# Editing an antibody Fv against acyl carrier protein

The target was acyl carrier protein from Gammaproteobacteria: MSKEILDLIAEAKEADEGSVNLGEQLDWDSIAVVTFMALLSERDISVSADGLNKCDTVDDVVALVAAKSA

The starting Fv, numbered sequentially along each chain: VH: EVQLVQSGAEVKKPGESLRISCKGSGYSFTRSYLTWVRQMPGKGLEWMGRIYILFSIKNYSPSFQGHVTISADKSISTAYLQWSSLKASDTAMYYCARRDRNLSGGFAYWGQGTLVTVSS VL: DIQMTQSPSSLSASVGDRVTITCRASQSISSKLNWYQQKPGKAPKLLIYAASKLQSGVPSRFSGSGSGTDFTLTISSLQPEDFATYYCQQSGSPPGITFGQGTKVEIK

Modelled complex:
Amino acid sequence: MSKEILDLIAEAKEADEGSVNLGEQLDWDSIAVVTFMALLSERDISVSADGLNKCDTVDDVVALVAAKSA
Amino acid sequence: EVQLVQSGAEVKKPGESLRISCKGSGYSFTRSYLTWVRQMPGKGLEWMGRIYILFSIKNYSPSFQGHVTISADKSISTAYLQWSSLKASDTAMYYCARRDRNLSGGFAYWGQGTLVTVSS
Amino acid sequence: DIQMTQSPSSLSASVGDRVTITCRASQSISSKLNWYQQKPGKAPKLLIYAASKLQSGVPSRFSGSGSGTDFTLTISSLQPEDFATYYCQQSGSPPGITFGQGTKVEIK
């Protein structure tokens, strides 16, 4: 689960596969956030842009997604 | 295997509209960003913008915002670059390219280029 | 936006010469720098990625070095087929993909 989310963050950032790790700062822009939301929505997971914009670290995003997973 | 095939050369007059295309094949082309790059005659490479094809999520270089439209038709694995009103200064080679995420974001895959000539 | 400045803008060299091209970033990009070769009428070809890693199929006379803001592409023994323009490209900060302005290498 968390590895899958890390890979989606990397895809949304157009970052290298495997380059997003727990314990890191997100360092992403609004386009990456929107793309990530679309990738999650395709998997029936809904998170808000407001929720994602409050995340500072990769761990924050993983926790947010885990709370919203069905 | 991965291929980016662009539409053919265009000769246009100022004020005309144009849409050029880039068709991808070889794997999940639509689940990635596709980038457009301009090269004016005798000049360097300029990043124009990109699109995540599946969702049509895009962003532009500030220099190209409002001047061109990037779009896609995911059903045929094709991205587009479009002008509503061409200028002579749009004369250039246009490439589509894809970054390889295992190569530090290097553009490993390029279309053959589409030469657009806008003559006044 | 990260600015990329290449030097020199052009150079002429003889077959067998060692050629060095530099690229400077306006801020640190770690090792997230790529090098391309472009011949007239052709799309760019990726030579070096991650500052120093050689792309498959690229001759070993090409090498890259550097980290942070200062990067170098070296051709250890210039060959006639190396007549081309070389570009650096930073990949360090989204969406800030930028290319250097290019260095034209001419064979004497």
């Amino acid at each position: 689960m968390s590895k899958e989310i890390l890979d989606l963050i990397a895809e949304a950032k157009e970052a290298d596969e495997g380059s997003v790790n727990l314990g890191e700062q997100l360092d992403w822009d609004s386009i990456a956030v929107v793309t990530f939301m679309a990738l999650l929505s395709e998997r029936d997971i809904s998170v808000s842009a407001d929720g994602l914009n409050k995340c500072d670290t990769v761990d924050d995003v993983v926790a947010l997604v885990a709370a919203k997973s069905a | 295997e991965v291929q980016l095939v662009q539409s053919g050369a265009e000769v246009k007059k100022p004020g005309e509209s144009l849409r050029i295309s880039c068709k991808g094949s070889g794997y999940s082309f639509t689940r990635s960003y596709l980038t457009w790059v301009r090269q004016m005659p005798g000049k360097g490479l300029e990043w124009m913008g990109r699109i995540y094809i599946l969702f049509s999520i895009k962003n532009y270089s500030p220099s190209f915002q409002g001047h061109v439209t990037i779009s896609a038709d995911k059903s045929i694995s094709t991205a587009y670059l479009q002008w509503s009103s061409l200028k002579a200064s749009d004369t250039a080679m246009y490439y589509c390219a894809r970054r390889d995420r295992n190569l530090s974001g290097g553009f490993a895959y390029w279309g053959q280029g589409t030469l657009v000539t806008v003559s006044s | 936006d990260i600015q990329m400045t290449q030097s020199p803008s052009s150079l002429s060299a003889s077959v067998g010469d060692r050629v060095t091209i530099t690229c400077r970033a306006s801020q640190s990009i770690s090792s997230k720098l790529n090098w391309y070769q472009q011949k007239p009428g052709k799309a760019p070809k990726l030579l070096i990625y991650a500052a120093s890693k050689l792309q498959s199929g690229v001759p070993s006379r090409f090498s890259g070095s550097g980290s942070g803001t200062d990067f170098t592409l070296t051709i250890s023994s210039l060959q006639p087929e190396d007549f081309a323009t070389y570009y650096c490209q930073q990949s360090g900060s989204p969406p800030g993909i930028t290319f250097g302005q290019g260095t034209k290498v001419e064979i004497k």

Nothing here was measured; every structure and every effect on binding is a prediction.

## Heavy-chain Y33F/S104N

In CDR-H1, Tyr33 hydrogen-bonded to the target's Thr35 and Ala12 backbone and rested against Glu14. In CDR-H3, the Ser104 backbone bonded to target Asp16. Compared with the start, Y33F/S104N produced looser predicted binding. No reliable pose emerged; losing the tyrosine hydroxyl may have hurt, but neither edit was isolated.

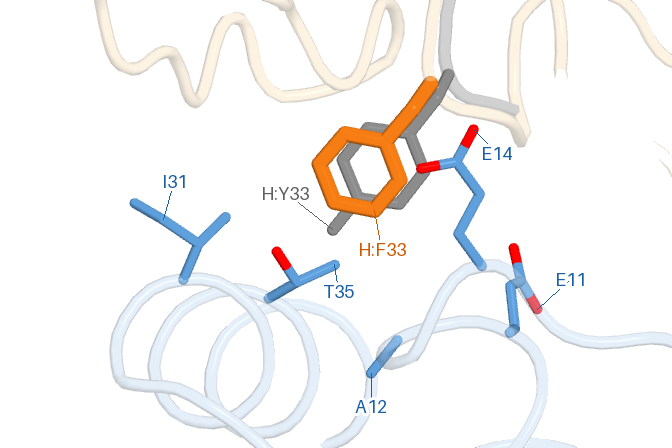
Heavy-chain Y33F, with the old side chain gray, the new one orange, and target residues including Ala12, Glu14 and Thr35 blue. Throughout, dashed lines are the polar contacts of just the one model drawn; a bond that most other predictions lack is treated as absent in the text.

## Heavy-chain R99H

Arg99 in CDR-H3 formed a salt bridge with target Glu14. Introducing R99H gave a steep decline in predicted binding. The new contacts were uncertain, but a short, mostly neutral histidine probably could not sustain that bridge.

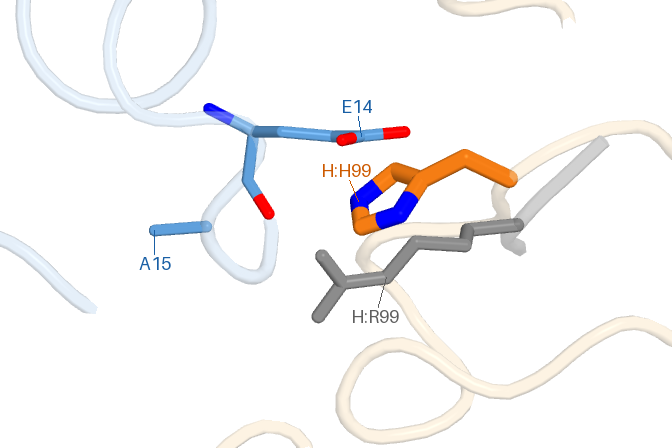
Heavy-chain R99H overlaid on the earlier pose, near target Glu14 and Ala15.

## Heavy-chain F55L and light-chain I97K

Phe55 in CDR-H2 lay against Ala38 and Leu39 on a target helix, while Ile97 in CDR-L3 had no lasting contact. Together, the edits were predicted to strongly disfavor binding. The pose was unresolved, leaving reduced hydrophobic coverage and the added charge as possible causes.

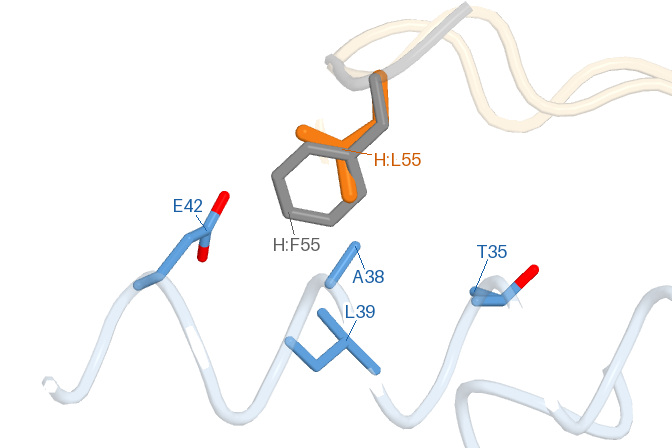
Heavy-chain F55L beside target Thr35, Ala38, Leu39 and Glu42.

## Heavy-chain L103Y/G105S

In CDR-H3, Leu103 grazed target Asp16, and the Gly105 backbone hydrogen-bonded to it. Following L103Y/G105S, the target was expected to be bound far worse than by the starting design. Larger side chains may have distorted the loop, though no dependable structure showed this.

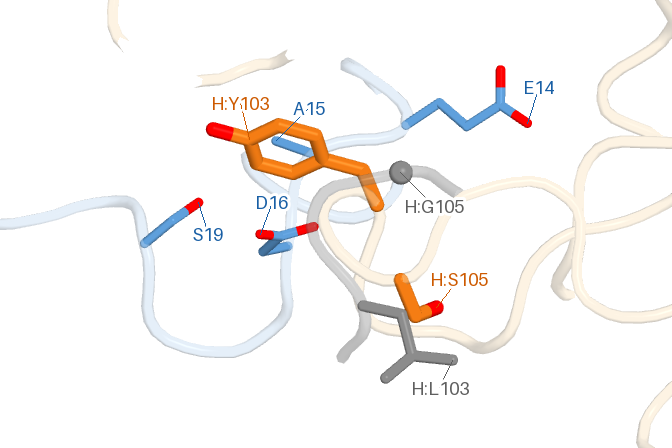
Heavy-chain L103Y/G105S overlaid on the earlier pose, near target Glu14, Ala15 and Asp16.

## Heavy-chain Y33R/R50W/Y52H/F55I

Besides Tyr33 and Phe55, this variant changed CDR-H2's Arg50, which paired with target Glu14, and Tyr52, which hydrogen-bonded to target Glu11 and touched Thr35. The set produced looser predicted binding. With several contacts altered and no trustworthy pose, no single edit could be blamed.

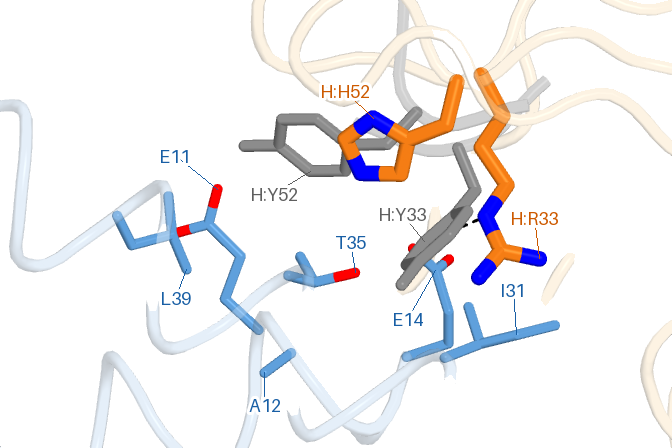
Heavy-chain Y33R/Y52H near target Glu11, Glu14 and Thr35.

## Heavy-chain Y33H/F55I/R101K and light-chain P94R

Tyr33 and Phe55 changed again, joined by CDR-H3's Arg101, which touched target Glu11 and bonded to the Ala15 and Glu17 backbones. Light-chain Pro94 skimmed target Lys13, Asp27 and Asp29. Introducing these edits brought a decline in predicted binding. The geometry was unclear, but smaller heavy-chain residues may have fitted less closely.

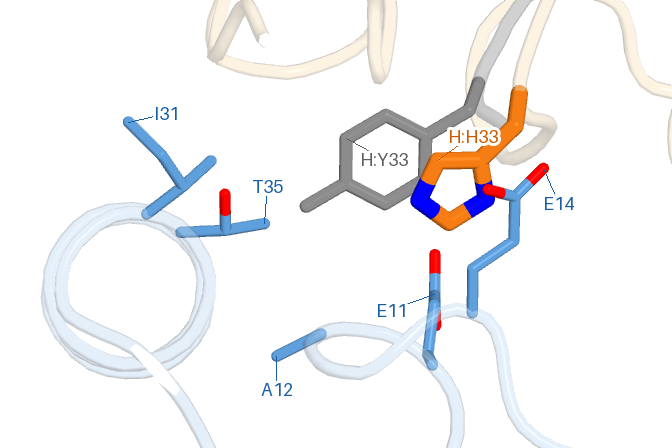
Heavy-chain Y33H overlaid on the earlier pose, near target Ala12, Glu14 and Thr35.

## Heavy-chain R31K

Arg31 in CDR-H1 formed a salt bridge with target Glu42, close to the like-charged Arg43. R31K disfavored binding in the prediction, and its contacts could not be placed. Since lysine kept the charge, arginine's reach or broader hydrogen bonding probably mattered.

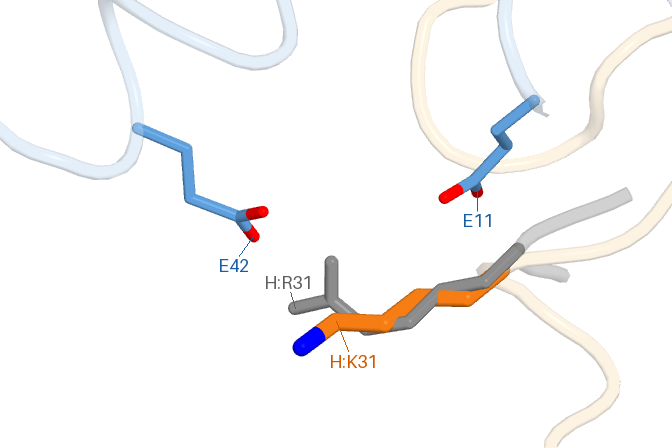
Heavy-chain R31K with target Glu11 and Glu42.

## Heavy-chain R99N

This edit replaced Arg99, the partner of target Glu14, with asparagine. Afterward, the target was predicted to be bound far worse than by the starting design. No pose was convincing, but asparagine, like histidine, presumably lacked the length and charge to hold the carboxylate.

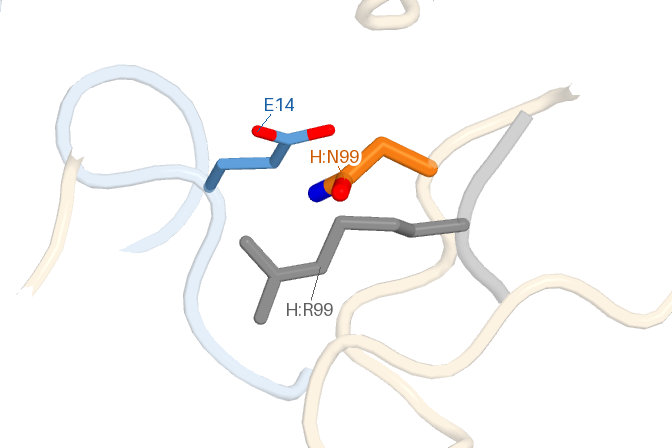
Heavy-chain R99N overlaid on the earlier pose, beside target Glu14.

## Heavy-chain Y33E/R101N

Tyr33 and Arg101 both held the target's acidic stretch from Glu11 to Glu17. Y33E/R101N produced much looser predicted binding, without a settled pose. Target Glu14 may have repelled the new glutamate, while losing arginine removed a complementary charge.

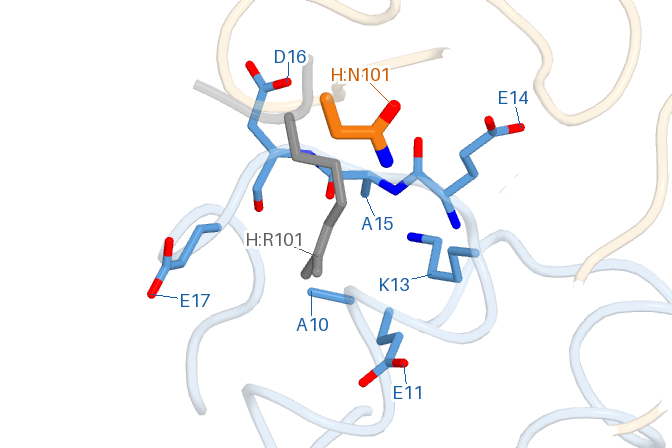
Heavy-chain R101N overlaid on the earlier pose, near target Glu11, Ala15 and Glu17.

## Heavy-chain F55L/R101L/S104Y/G105N

Phe55 covered target Ala38 and Leu39, while the three CDR-H3 residues hydrogen-bonded along target Ala15 to Glu17. Introducing these edits gave a sharp fall in predicted binding. The resulting contacts were unknown, though both patches were plausibly disturbed.

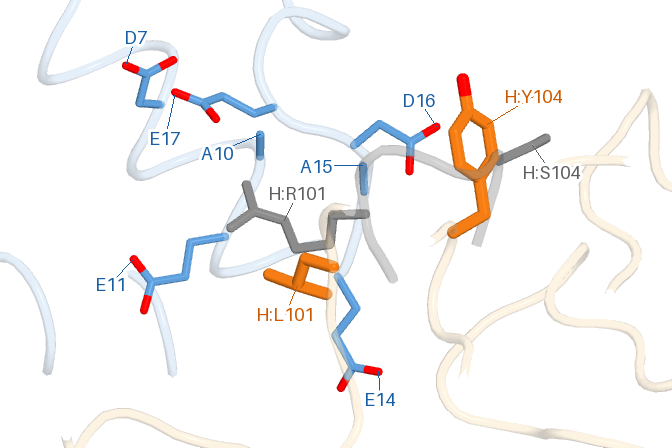
Heavy-chain R101L/S104Y near target Glu11, Asp16 and Glu17.

## Heavy-chain Y52F/D100R

Tyr52 hydrogen-bonded to target Glu11, and Asp100 in CDR-H3 brushed target Asp16. Applied to the still-unchanged starting design, Y52F/D100R strongly disfavored modelled binding. Without a credible pose, either the missing hydroxyl or the bulky arginine could have been responsible.

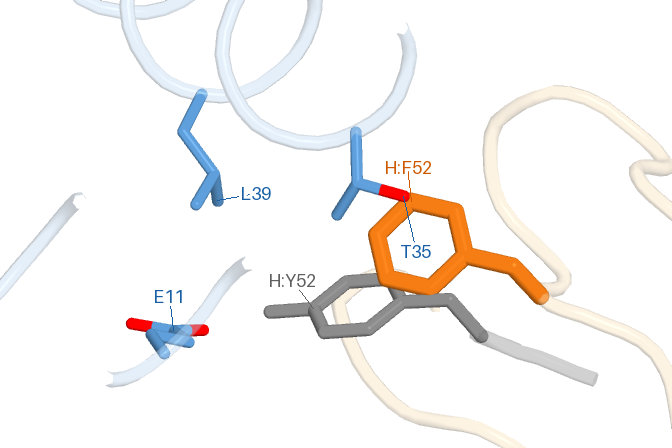
Heavy-chain Y52F with target Glu11, Thr35 and Leu39.

## Heavy-chain L54K and light-chain P95L

Leu54 in CDR-H2 only just reached target Glu42, and Pro95 in CDR-L3 grazed target Asp29. Following these edits, the target was predicted to be bound better, and both were carried forward.

Lys54 lay against Glu42 and formed a salt bridge with it. Leu95 made no persistent contact, and heavy-chain Ser104 lost its bond to target Asp16. The new charge pair seemed the likeliest benefit, although it was never tested alone.

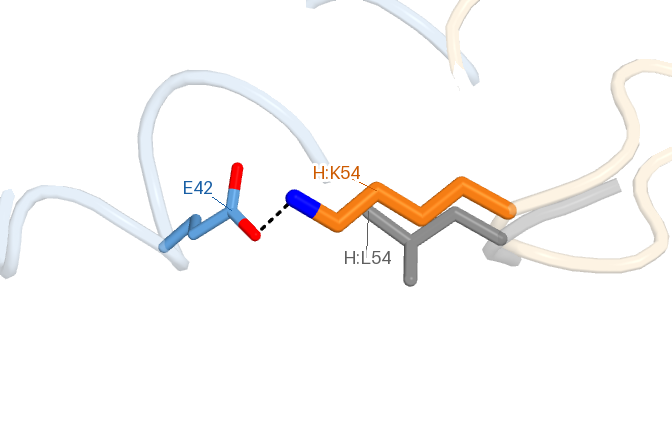
Heavy-chain L54K beside target Glu42.

## Heavy-chain R99K/D100N and light-chain P94T/G96H

In the best design so far, heavy-chain Arg99 now bridged to target Asp16 while touching Glu14 and bonding to its backbone. Heavy-chain Asp100 brushed Asp16, light-chain Pro94 brushed target Asp29, and light-chain Gly96 had no regular partner. Introducing the edits gave a large improvement in predicted binding, and all were kept.

Lys99 formed a salt bridge with Glu14. Asn100 still grazed Asp16, Thr94 grazed target Lys13, and His96 found no stable contact. Elsewhere on the heavy chain, Ser104 regained Asp16 and Arg101 leaned on target Glu17, while Arg50 lost a bridge to Asp29 and Tyr52 lost packing against target Glu11. Lysine may have suited Glu14 better, and neutralizing Asp100 may have eased repulsion, but the contributions were inseparable.

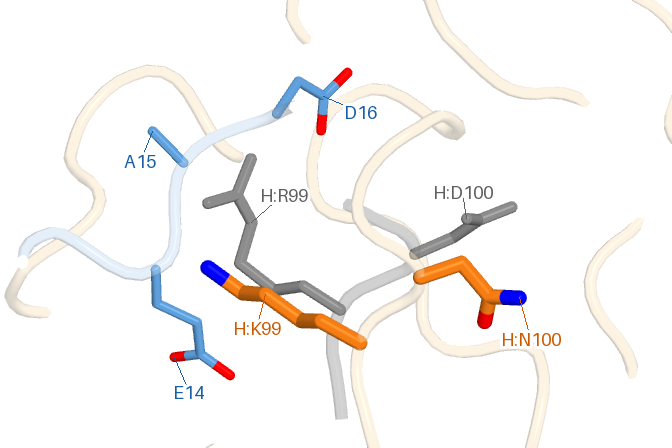
Heavy-chain R99K/D100N with target Glu14, Ala15 and Asp16.

## Light-chain G92Y

Gly92 in CDR-L3 had no consistent target contact. Applied to the best design so far, G92Y favored predicted binding and was retained.

Tyr92 did not engage the target either. However, heavy-chain Tyr33 and Tyr52 gained packing against target Ile31 and Glu11, respectively, and heavy-chain Arg50 recovered its Asp29 bridge while losing packing against Glu14. The tyrosine may have acted indirectly, by settling neighboring loops.

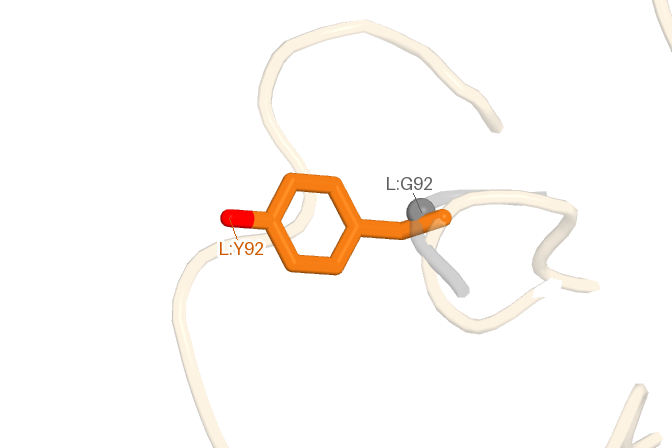
Light-chain G92Y, with the old binder overlaid on the new pose and no target residue near enough to draw.

## Heavy-chain Y33F/R50H/N102H/S104T

Tyr33 hydrogen-bonded to target Ala12 and Thr35, and Arg50 bridged target Glu14 and Asp29. Asn102 skimmed target Asp16 and Glu17, while Ser104 bonded to Asp16. Compared with the best design so far, this variant produced much looser predicted binding. Its pose was uncertain, but removing the hydroxyl and the positive charge plausibly broke up this polar network.

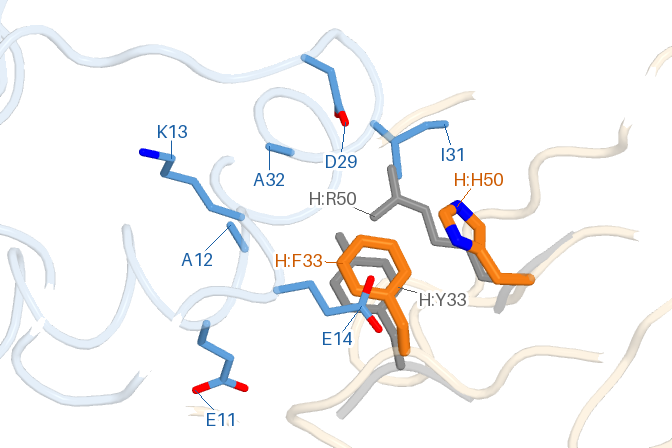
Heavy-chain Y33F/R50H overlaid on the earlier pose, near target Ala12, Glu14 and Asp29.

## Heavy-chain F29A/L34I and light-chain K53S/S93N

None of these residues, in CDR-H1, CDR-L2 and CDR-L3, steadily touched the target. Following the edits, the target was expected to be bound about as well as before, and they were not kept. The replacements also stayed out of contact, which probably explained the tie, although heavy-chain Arg50 gained packing against target Ile31.

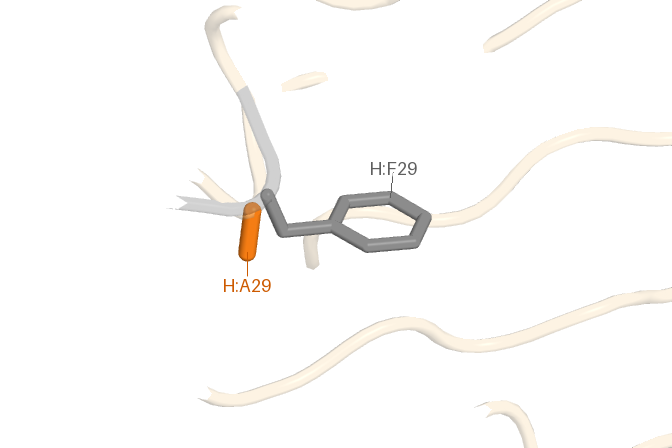
Heavy-chain F29A, with no target residue near enough to draw.

## What this target wants from a binder

The best design overall carried heavy-chain L54K/R99K/D100N and light-chain G92Y/P94T/P95L/G96H. It was predicted to bind far better than the start, with a confidently modelled interface.

Its sequence: VH: EVQLVQSGAEVKKPGESLRISCKGSGYSFTRSYLTWVRQMPGKGLEWMGRIYIKFSIKNYSPSFQGHVTISADKSISTAYLQWSSLKASDTAMYYCARKNRNLSGGFAYWGQGTLVTVSS VL: DIQMTQSPSSLSASVGDRVTITCRASQSISSKLNWYQQKPGKAPKLLIYAASKLQSGVPSRFSGSGSGTDFTLTISSLQPEDFATYYCQQSYSTLHITFGQGTKVEIK

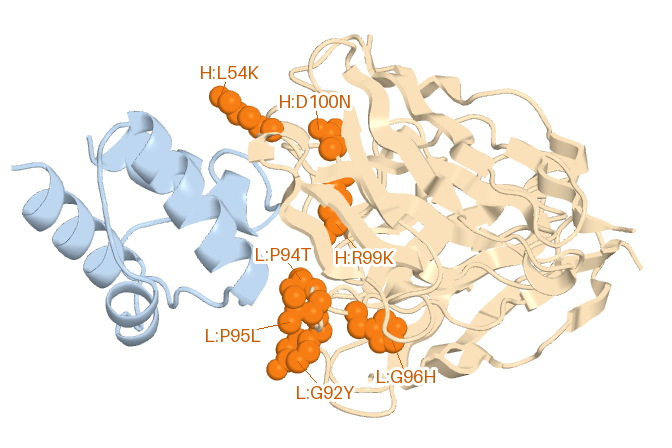
The final complex, with the target pale blue, the binder pale orange and the changed side chains as orange spheres.

The predictions favored long, positive side chains facing the target's carboxylates. In the final model, heavy-chain Arg31 and Arg101 paired with Glu11, Arg50 with Glu14 and Asp29, Lys54 with Glu42, and Lys99 with Glu14. That model also placed light-chain Lys32 against target Asp27, Thr94 against Asp29, and Leu95 against Asp29 and Ile31.

Against the target's helices, the predictions favored keeping the hydrogen-bonding heavy-chain tyrosines at 33 and 52, with hydrophobic Phe55 covering target Ala38 and Leu39, and Ile57 covering Ile31, Val34 and Thr35. Away from direct contact, they preferred tyrosine to glycine at light-chain 92.

The clearest heavy-chain choices to avoid were histidine or asparagine at 99 and lysine at 31. Every variant that replaced heavy-chain Tyr33, Arg50, Tyr52, Phe55, Arg101, Ser104 or Gly105 was also predicted to bind worse, though those edits always came in combinations.